Biochemist: The target is the bacterial UPF0235 protein ENN35_05665, possibly just one domain of it: MLHITEKNGGVIFAVRVLPRSSRSEIAGLHGGALKVRITAAPVEGKANEACVACIADFLGVPKSRVEIIAGSTAKNKRLFVAGMTRTQVESRINDL

Our starting antibody Fv, numbered sequentially along each chain, is: VH: QVQLQQSGAELVRPGTSVKISCKASGYTFTSYDMGWVKQRPGHGLEWIGDIWPLIGKTNYNEKFKGKATLTADTSSSTAYMQLSSLTSEDSAVYFCATYRGLYSYWGQGTTLTVSS VL: DIQMTQSSSSFSVSLGDRTTITCKASEDIEGLLAWFQQKPGNAPRLLISGDNKLHTGVPSRFSGSGSGKDYTLSITSLQTEDVATYYCQQFHGDSYTFGGGTKLEIK

Modelled complex:
């Protein structure tokens, strides 16, 4: 189960980034975090851009509404998504 | 520019209620949380709760449930905090603050004095 | 609730000195912390949040560091306008918690 904090005009949740994958995708839940596979090498700027893009696409929002707010140099990150509710994120998770 | 304008100072008697306002401008009022913070000398800053006007969701610090009631009027871009059953412990400066991810903007504060 | 502890309530600092203010969380807050500056009669001002995001208009002599439970605000080359009380705030869970504050004074 993904722990979603609804605050600051959106939602905050944990993401675990898995680089060097064969494709970009949401790979399910692990330990209260959303697993995100990306094809990019673990070069900091590229991995972060790919993570934001993957989450934005999954949630159906523009990339500009997705921000990494902690863990920018780590595989375990905290993301903020502006203007989304907990229910909307849970609905997308349930469709996995 | 984001601006939060709070209502003026209040001097009230114990056992009464008071409603403090926070008028927002310079941003889309419904898109961001409005929070409220209490500050007493010697007690620092204490989060009371917040409201997200877009969906009407409130979230309260357990210590202030039953004491504070948060509302918002989207037509006037104004948030309100009502404090009930006032005691001398409620004497403080109260701030409103809007939150946007990693950003926050604060009102000027409203001084409440509860005096017999 | 997550408790935030600022062990020093106040201290005196000379102009031009470097100083640090510490903040300890009762549990891992994963970098979800903010630093505020407050001068008498004013609202708190946001300085730094998250992964050391220095907010608009905040001088580069301010910086944040830390992880897990332990966080530090650093001020290099202290100026007269830096005389204030500094608060940390966590925003990890469903609540906000502030530290007790640290007041800086000029010798």

Structural biologist: All the structures and effects on binding here come from computational predictions of the interface, not from measurements.

Biochemist: The first change is light-chain G50H, in CDR-L2, where the glycine only grazes target I69. Would binding get stronger?

Structural biologist: No, it is predicted to weaken sharply. The variant has no reliable placement on the target, so I can't describe new contacts. Perhaps there is too little room for a ring.

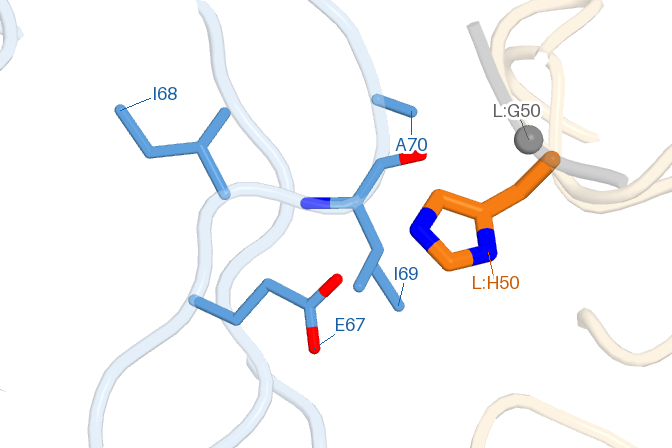
Light-chain G50H is overlaid on the parent's pose near target E67, I68, I69 and A70, with the old residue gray, the new one orange and the target blue. In every panel, a dashed line is a polar contact in that particular model; a bond that most other predictions lack is treated as absent in the text.

Biochemist: Light-chain G93, in CDR-L3, hydrogen-bonds to target K7 through its backbone. Does G93Q cost us anything?

Structural biologist: Yes, a great deal of predicted binding, and no convincing complex emerges. Glycine allows backbone angles that other residues disfavor, which this loop may need to reach target K7.

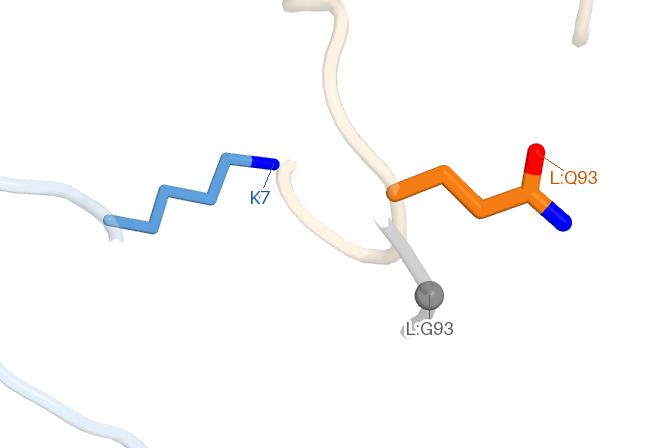
Light-chain G93Q is shown beside target K7.

Biochemist: Heavy-chain K57, in CDR-H2, forms a salt bridge with target E6. Could K57Y weaken the interaction?

Structural biologist: Yes, it is expected to weaken it severely. The binding geometry becomes uncertain, plausibly because a neutral tyrosine cannot replace the charge pairing.

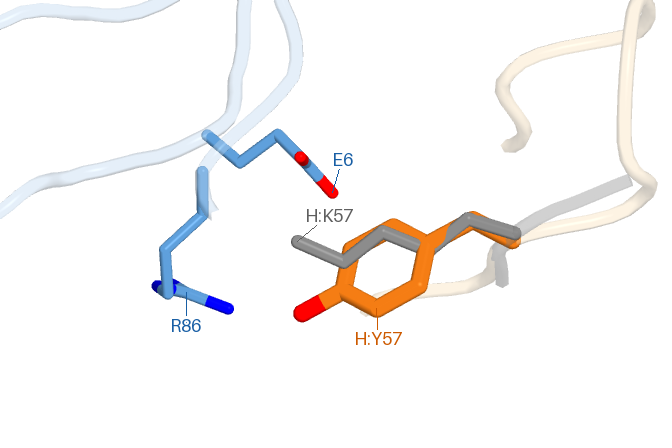
Heavy-chain K57Y is overlaid on the parent's pose near target E6 and R86.

Biochemist: Take that same lysine opposite target E6. How does heavy-chain K57R fare against the parent sequence?

Structural biologist: It fares better in the prediction and becomes the parent sequence. Arginine keeps the salt bridge and adds a hydrogen bond to the backbone of target E6. Its broad guanidinium group probably helps it do both. Elsewhere, light-chain D51 gains a backbone-to-backbone hydrogen bond with target I69.

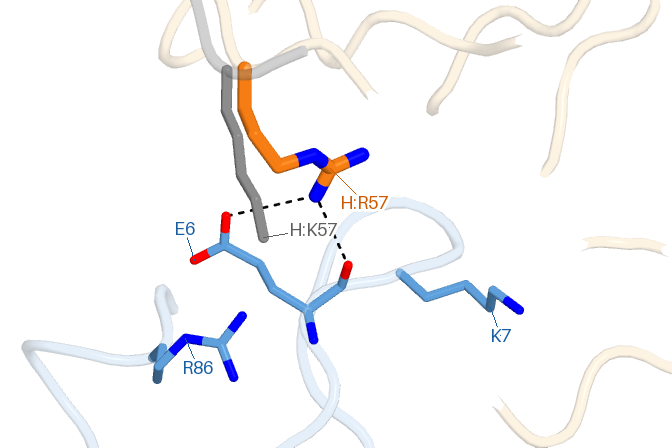
Heavy-chain K57R is shown with target E6, K7 and R86.

Biochemist: Heavy-chain R100, in CDR-H3, rests against target F80. With R100W, would binding get stronger?

Structural biologist: No, modelled binding falls steeply. Tryptophan finds no lasting contact. Light-chain K53 gains a salt bridge to target E67, but heavy-chain W52 leaves target G10, and heavy-chain R57 and G101 lose hydrogen bonds to the backbones of target E6 and N8, respectively. The rigid ring may disturb how that whole target loop is held.

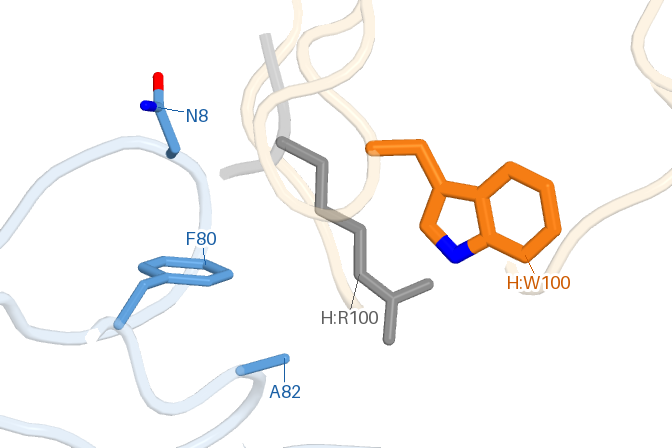
Heavy-chain R100W is shown with target N8, F80 and A82.

Biochemist: Heavy-chain Y103, also in CDR-H3, has no consistent contact with the target. Does Y103I cost us anything?

Structural biologist: No, it gains predicted binding, so it joins K57R in the parent sequence. Isoleucine doesn't engage the target either, and heavy-chain D33 loses its hydrogen bond to the backbone of target N8. The contacts don't explain the gain.

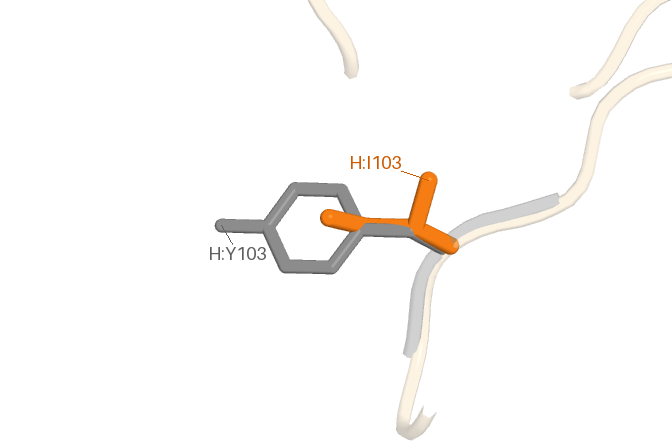
Heavy-chain Y103I is shown with no target residue near enough to draw.

Biochemist: Heavy-chain L54, in CDR-H2, just brushes target G83. Could L54M weaken the interaction?

Structural biologist: Unlikely; computed binding stays similar, and we keep leucine. Methionine skims target G83 and T85, apparently too lightly to matter.

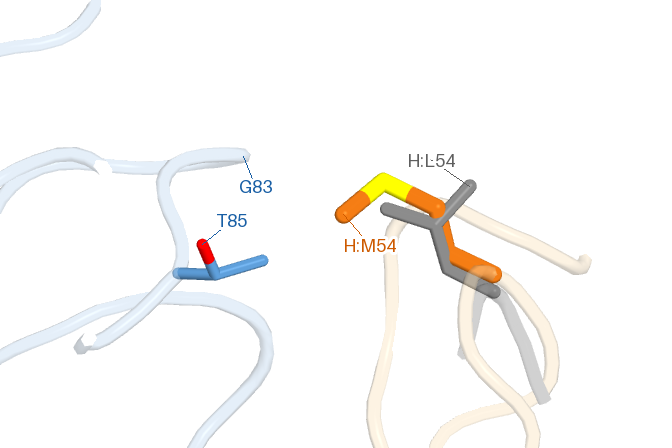
Heavy-chain L54M is shown beside target G83 and T85.

Biochemist: Heavy-chain L102, in CDR-H3, sits against target I69. How does L102F compare with the parent sequence?

Structural biologist: It is predicted to fare much worse. Phenylalanine contacts target E67 as well as I69, and heavy-chain D33 regains its bond to target N8. However, heavy-chain G101 loses its backbone hydrogen bonding to that asparagine, and heavy-chain W52 loses contact with target G10. The extra bulk may push the neighboring backbone out of position.

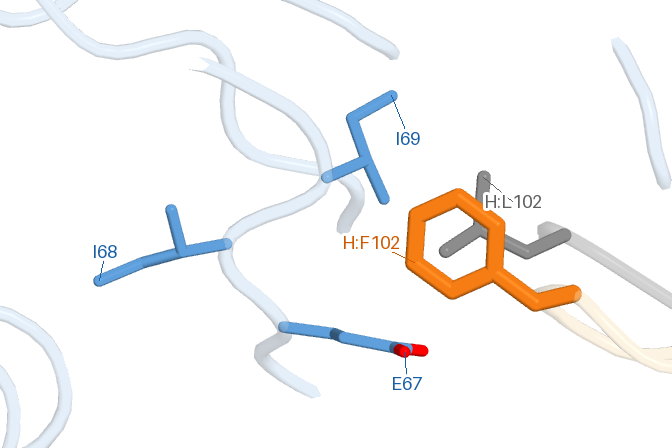
Heavy-chain L102F is shown with target E67, I68 and I69.

Biochemist: Heavy-chain L102G removes that side chain from beside target I69. Would binding get stronger?

Structural biologist: No, it is expected to be far weaker. Glycine makes no persistent target contact. Taken with phenylalanine, this suggests the site needs a hydrophobic group of about leucine's size and shape.

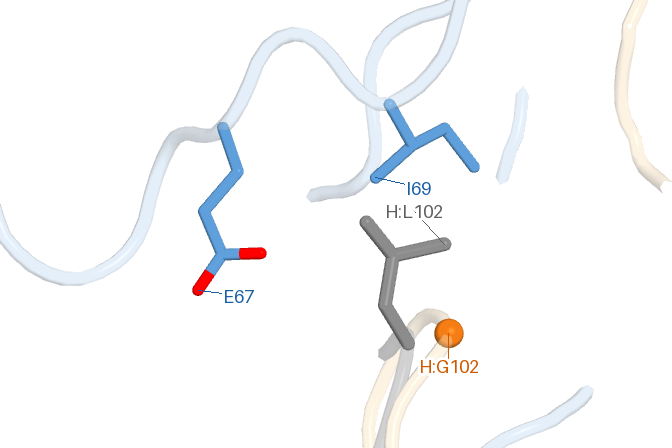
Heavy-chain L102G is shown with target E67 and I69.

Biochemist: Back to heavy-chain L54 and its glancing contact with target G83. Does L54W cost us anything?

Structural biologist: No cost; predicted binding holds, and the parent sequence stays as it is. Tryptophan does lie against target G83 and T85, but as with methionine, touching more of this patch seems to add little.

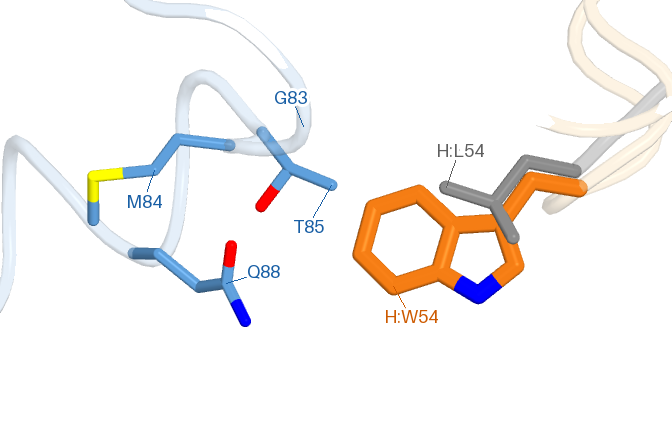
Heavy-chain L54W is shown with target G83, M84, T85 and Q88.

Biochemist: Heavy-chain R57 holds both the carboxylate and the backbone of target E6. Could R57N weaken the interaction?

Structural biologist: Yes, the predicted loss is large. Asparagine hydrogen-bonds to target E6, but the salt bridge and backbone bond are gone. Heavy-chain D33 also trades a bond to the backbone of target G9 for one to N8. A short, neutral side chain probably lacks the charge and reach needed here.

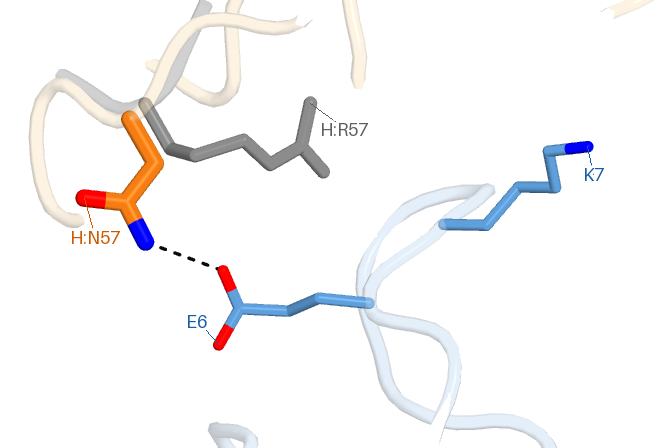
Heavy-chain R57N is shown beside target E6 and K7.

Biochemist: Heavy-chain I55, in CDR-H2, leans on target T85. How does I55L fare?

Structural biologist: It fares worse in the prediction. Leucine still meets target T85, while heavy-chain D33 again switches from the backbone of target G9 to that of N8. Isoleucine branches closer to the main chain, and that shape may seat the loop better.

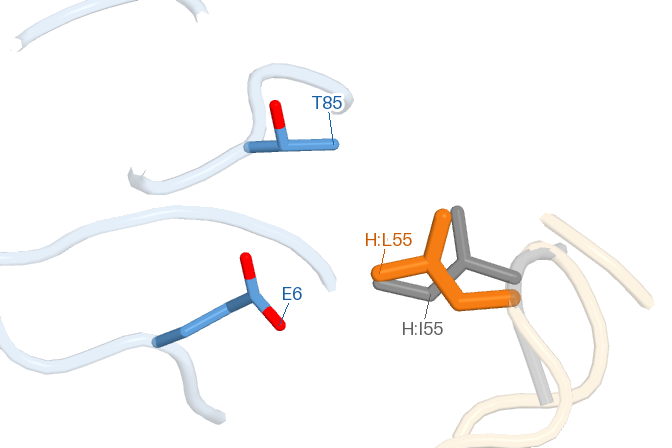
Heavy-chain I55L is shown with target E6 and T85.

Biochemist: If the binder carried heavy-chain I55R at that same contact with target T85, would binding get stronger?

Structural biologist: No, computed binding drops sharply. Arginine keeps the contact, and heavy-chain D33 regains its bond to target N8. But heavy-chain W52 comes away from target E6 and G10, and heavy-chain R57 loses its bond to the backbone of target E6. Both replacements still touch the threonine, so isoleucine's value may lie in how it fits among its neighbors.

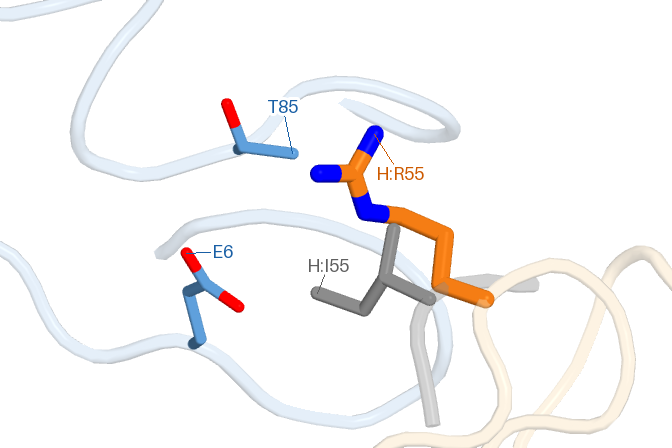
Heavy-chain I55R is shown with target E6 and T85.

Biochemist: Heavy-chain R57Y replaces the arginine paired with target E6. Does it cost us anything?

Structural biologist: Yes, much of the predicted binding is lost. As with the earlier tyrosine here, no dependable pose emerges, which again points to a need for positive charge.

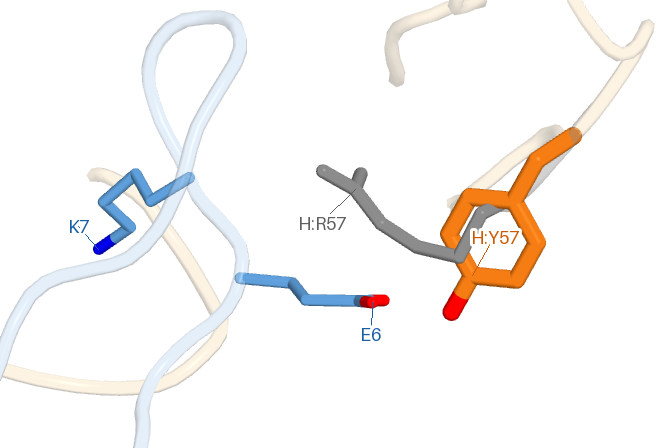
Heavy-chain R57Y is shown beside target E6 and K7.

Biochemist: Heavy-chain Y32, in CDR-H1, makes only faint contact with target G9. Could Y32G weaken the interaction?

Structural biologist: Unlikely; it is predicted to strengthen it, and the change enters the parent sequence. Glycine itself only grazes target N8 and G9. However, heavy-chain D33 recovers its bond to the backbone of target N8, and light-chain F91 now presses against target K7 and I12. Removing the ring, or freeing the backbone, may let the target loop settle between the chains.

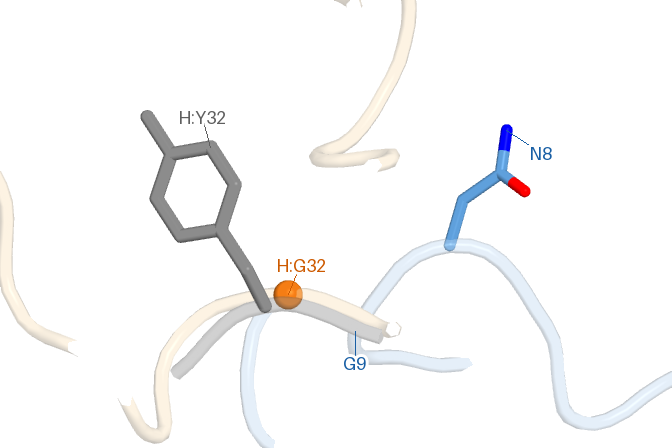
Heavy-chain Y32G is shown beside target N8 and G9.

Biochemist: Light-chain E30, in CDR-L1, forms a salt bridge with target R78. How does E30D compare with the parent sequence?

Structural biologist: It fares about equally in the prediction, so glutamate stays. Aspartate keeps the bridge and also rests against that arginine, while the backbone of light-chain F91 loses its hydrogen bond to target K7. Either length of acid appears to serve.

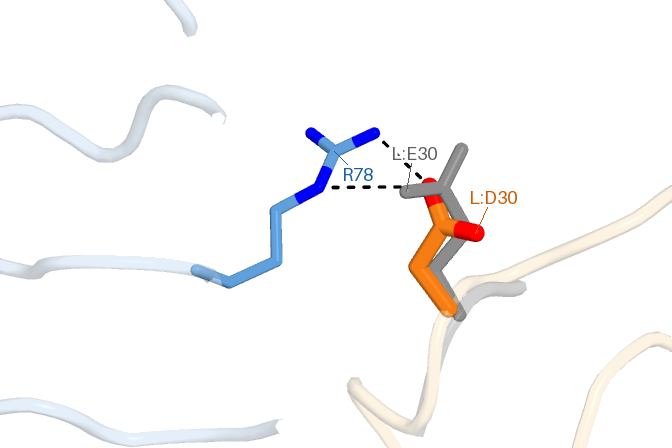
Light-chain E30D is shown beside target R78.

Biochemist: Heavy-chain N59, in CDR-H2, scarcely reaches target E6. Would N59H make binding stronger?

Structural biologist: No, modelled binding stays about the same, and we keep asparagine. Histidine's contact with target E6 is just as marginal, so probably neither residue contributes much.

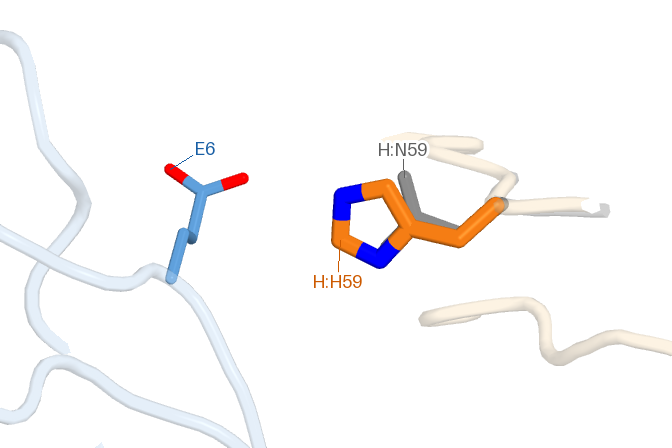
Heavy-chain N59H is shown beside target E6.

Biochemist: Light-chain G50 still lies at the edge of contact with target I69. Does G50F cost us anything?

Structural biologist: Yes, predicted binding declines. Phenylalanine settles against target I69, and light-chain Y96 gains a hydrogen bond to the backbone of target N8. But light-chain D51 loses its bonds to the target backbone at I69, G71 and S72. A ring here may hold that stretch of target away, which would also fit the histidine result.

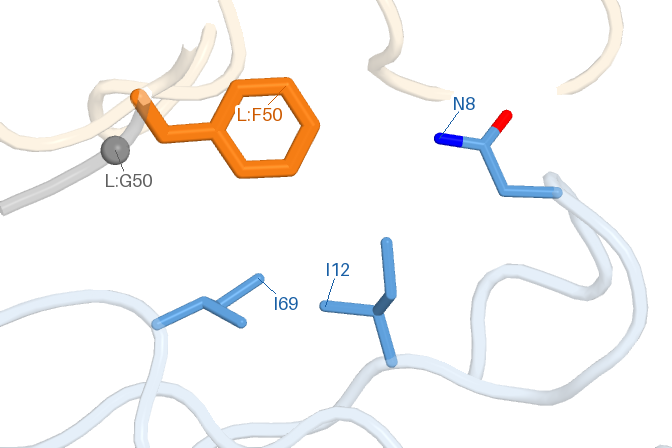
Light-chain G50F is shown with target N8, I12 and I69.

Biochemist: Which sequence comes out best overall?

Structural biologist: The one with heavy-chain Y32G+K57R+Y103I and an unchanged light chain. It is predicted to bind far better than the starting design, with a confidently modelled interface: VH: QVQLQQSGAELVRPGTSVKISCKASGYTFTSGDMGWVKQRPGHGLEWIGDIWPLIGRTNYNEKFKGKATLTADTSSSTAYMQLSSLTSEDSAVYFCATYRGLISYWGQGTTLTVSS VL: DIQMTQSSSSFSVSLGDRTTITCKASEDIEGLLAWFQQKPGNAPRLLISGDNKLHTGVPSRFSGSGSGKDYTLSITSLQTEDVATYYCQQFHGDSYTFGGGTKLEIK

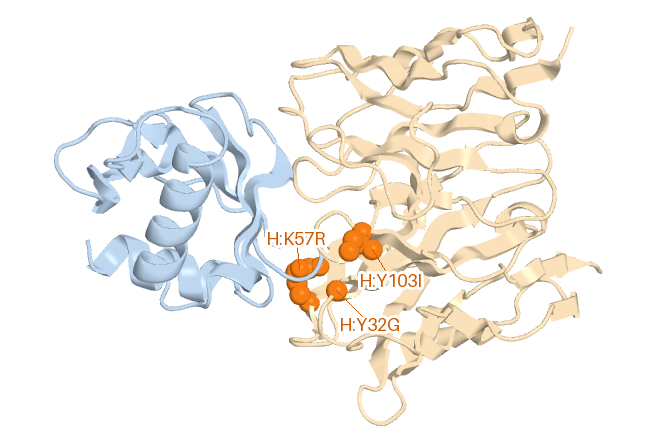
The whole final complex is shown with the target pale blue, the binder pale orange and the changed side chains as orange spheres.

Biochemist: So what does this target want from a binder?

Structural biologist: The predictions favor a close grip on the target loop from E6 to G10. Target E6 prefers a long, positive partner at heavy-chain position 57, arginine over lysine. The broad ring of heavy-chain W52 covers that loop along with target G83 and T85. Heavy-chain D33 and G101 and light-chain Y96 hydrogen-bond to target N8, with heavy-chain Y99 alongside, while the backbones of light-chain F91, G93 and S95 hold target K7.

Beyond that loop, they favor aliphatic side chains of the matching shape: heavy-chain L102 on target I69 and heavy-chain I55 on target T85. Light-chain D51 hydrogen-bonds along the target from I69 to S72. Charges pair up too, with an acid at light-chain position 30 facing target R78 and light-chain K53 facing target E67. Glycine at heavy-chain position 32 and isoleucine at 103 are preferred over tyrosine despite little or no direct contact, while the changes tried at heavy-chain positions 54 and 59 make little difference.

The predictions argue against removing the charge at heavy-chain position 57, stripping the side chain from heavy-chain L102, or replacing heavy-chain I55 or light-chain G93. They also disfavor rings at light-chain position 50 and heavy-chain positions 100 and 102, where added bulk, even when it touches more of the target, tends to cost hydrogen bonds to the target's backbone.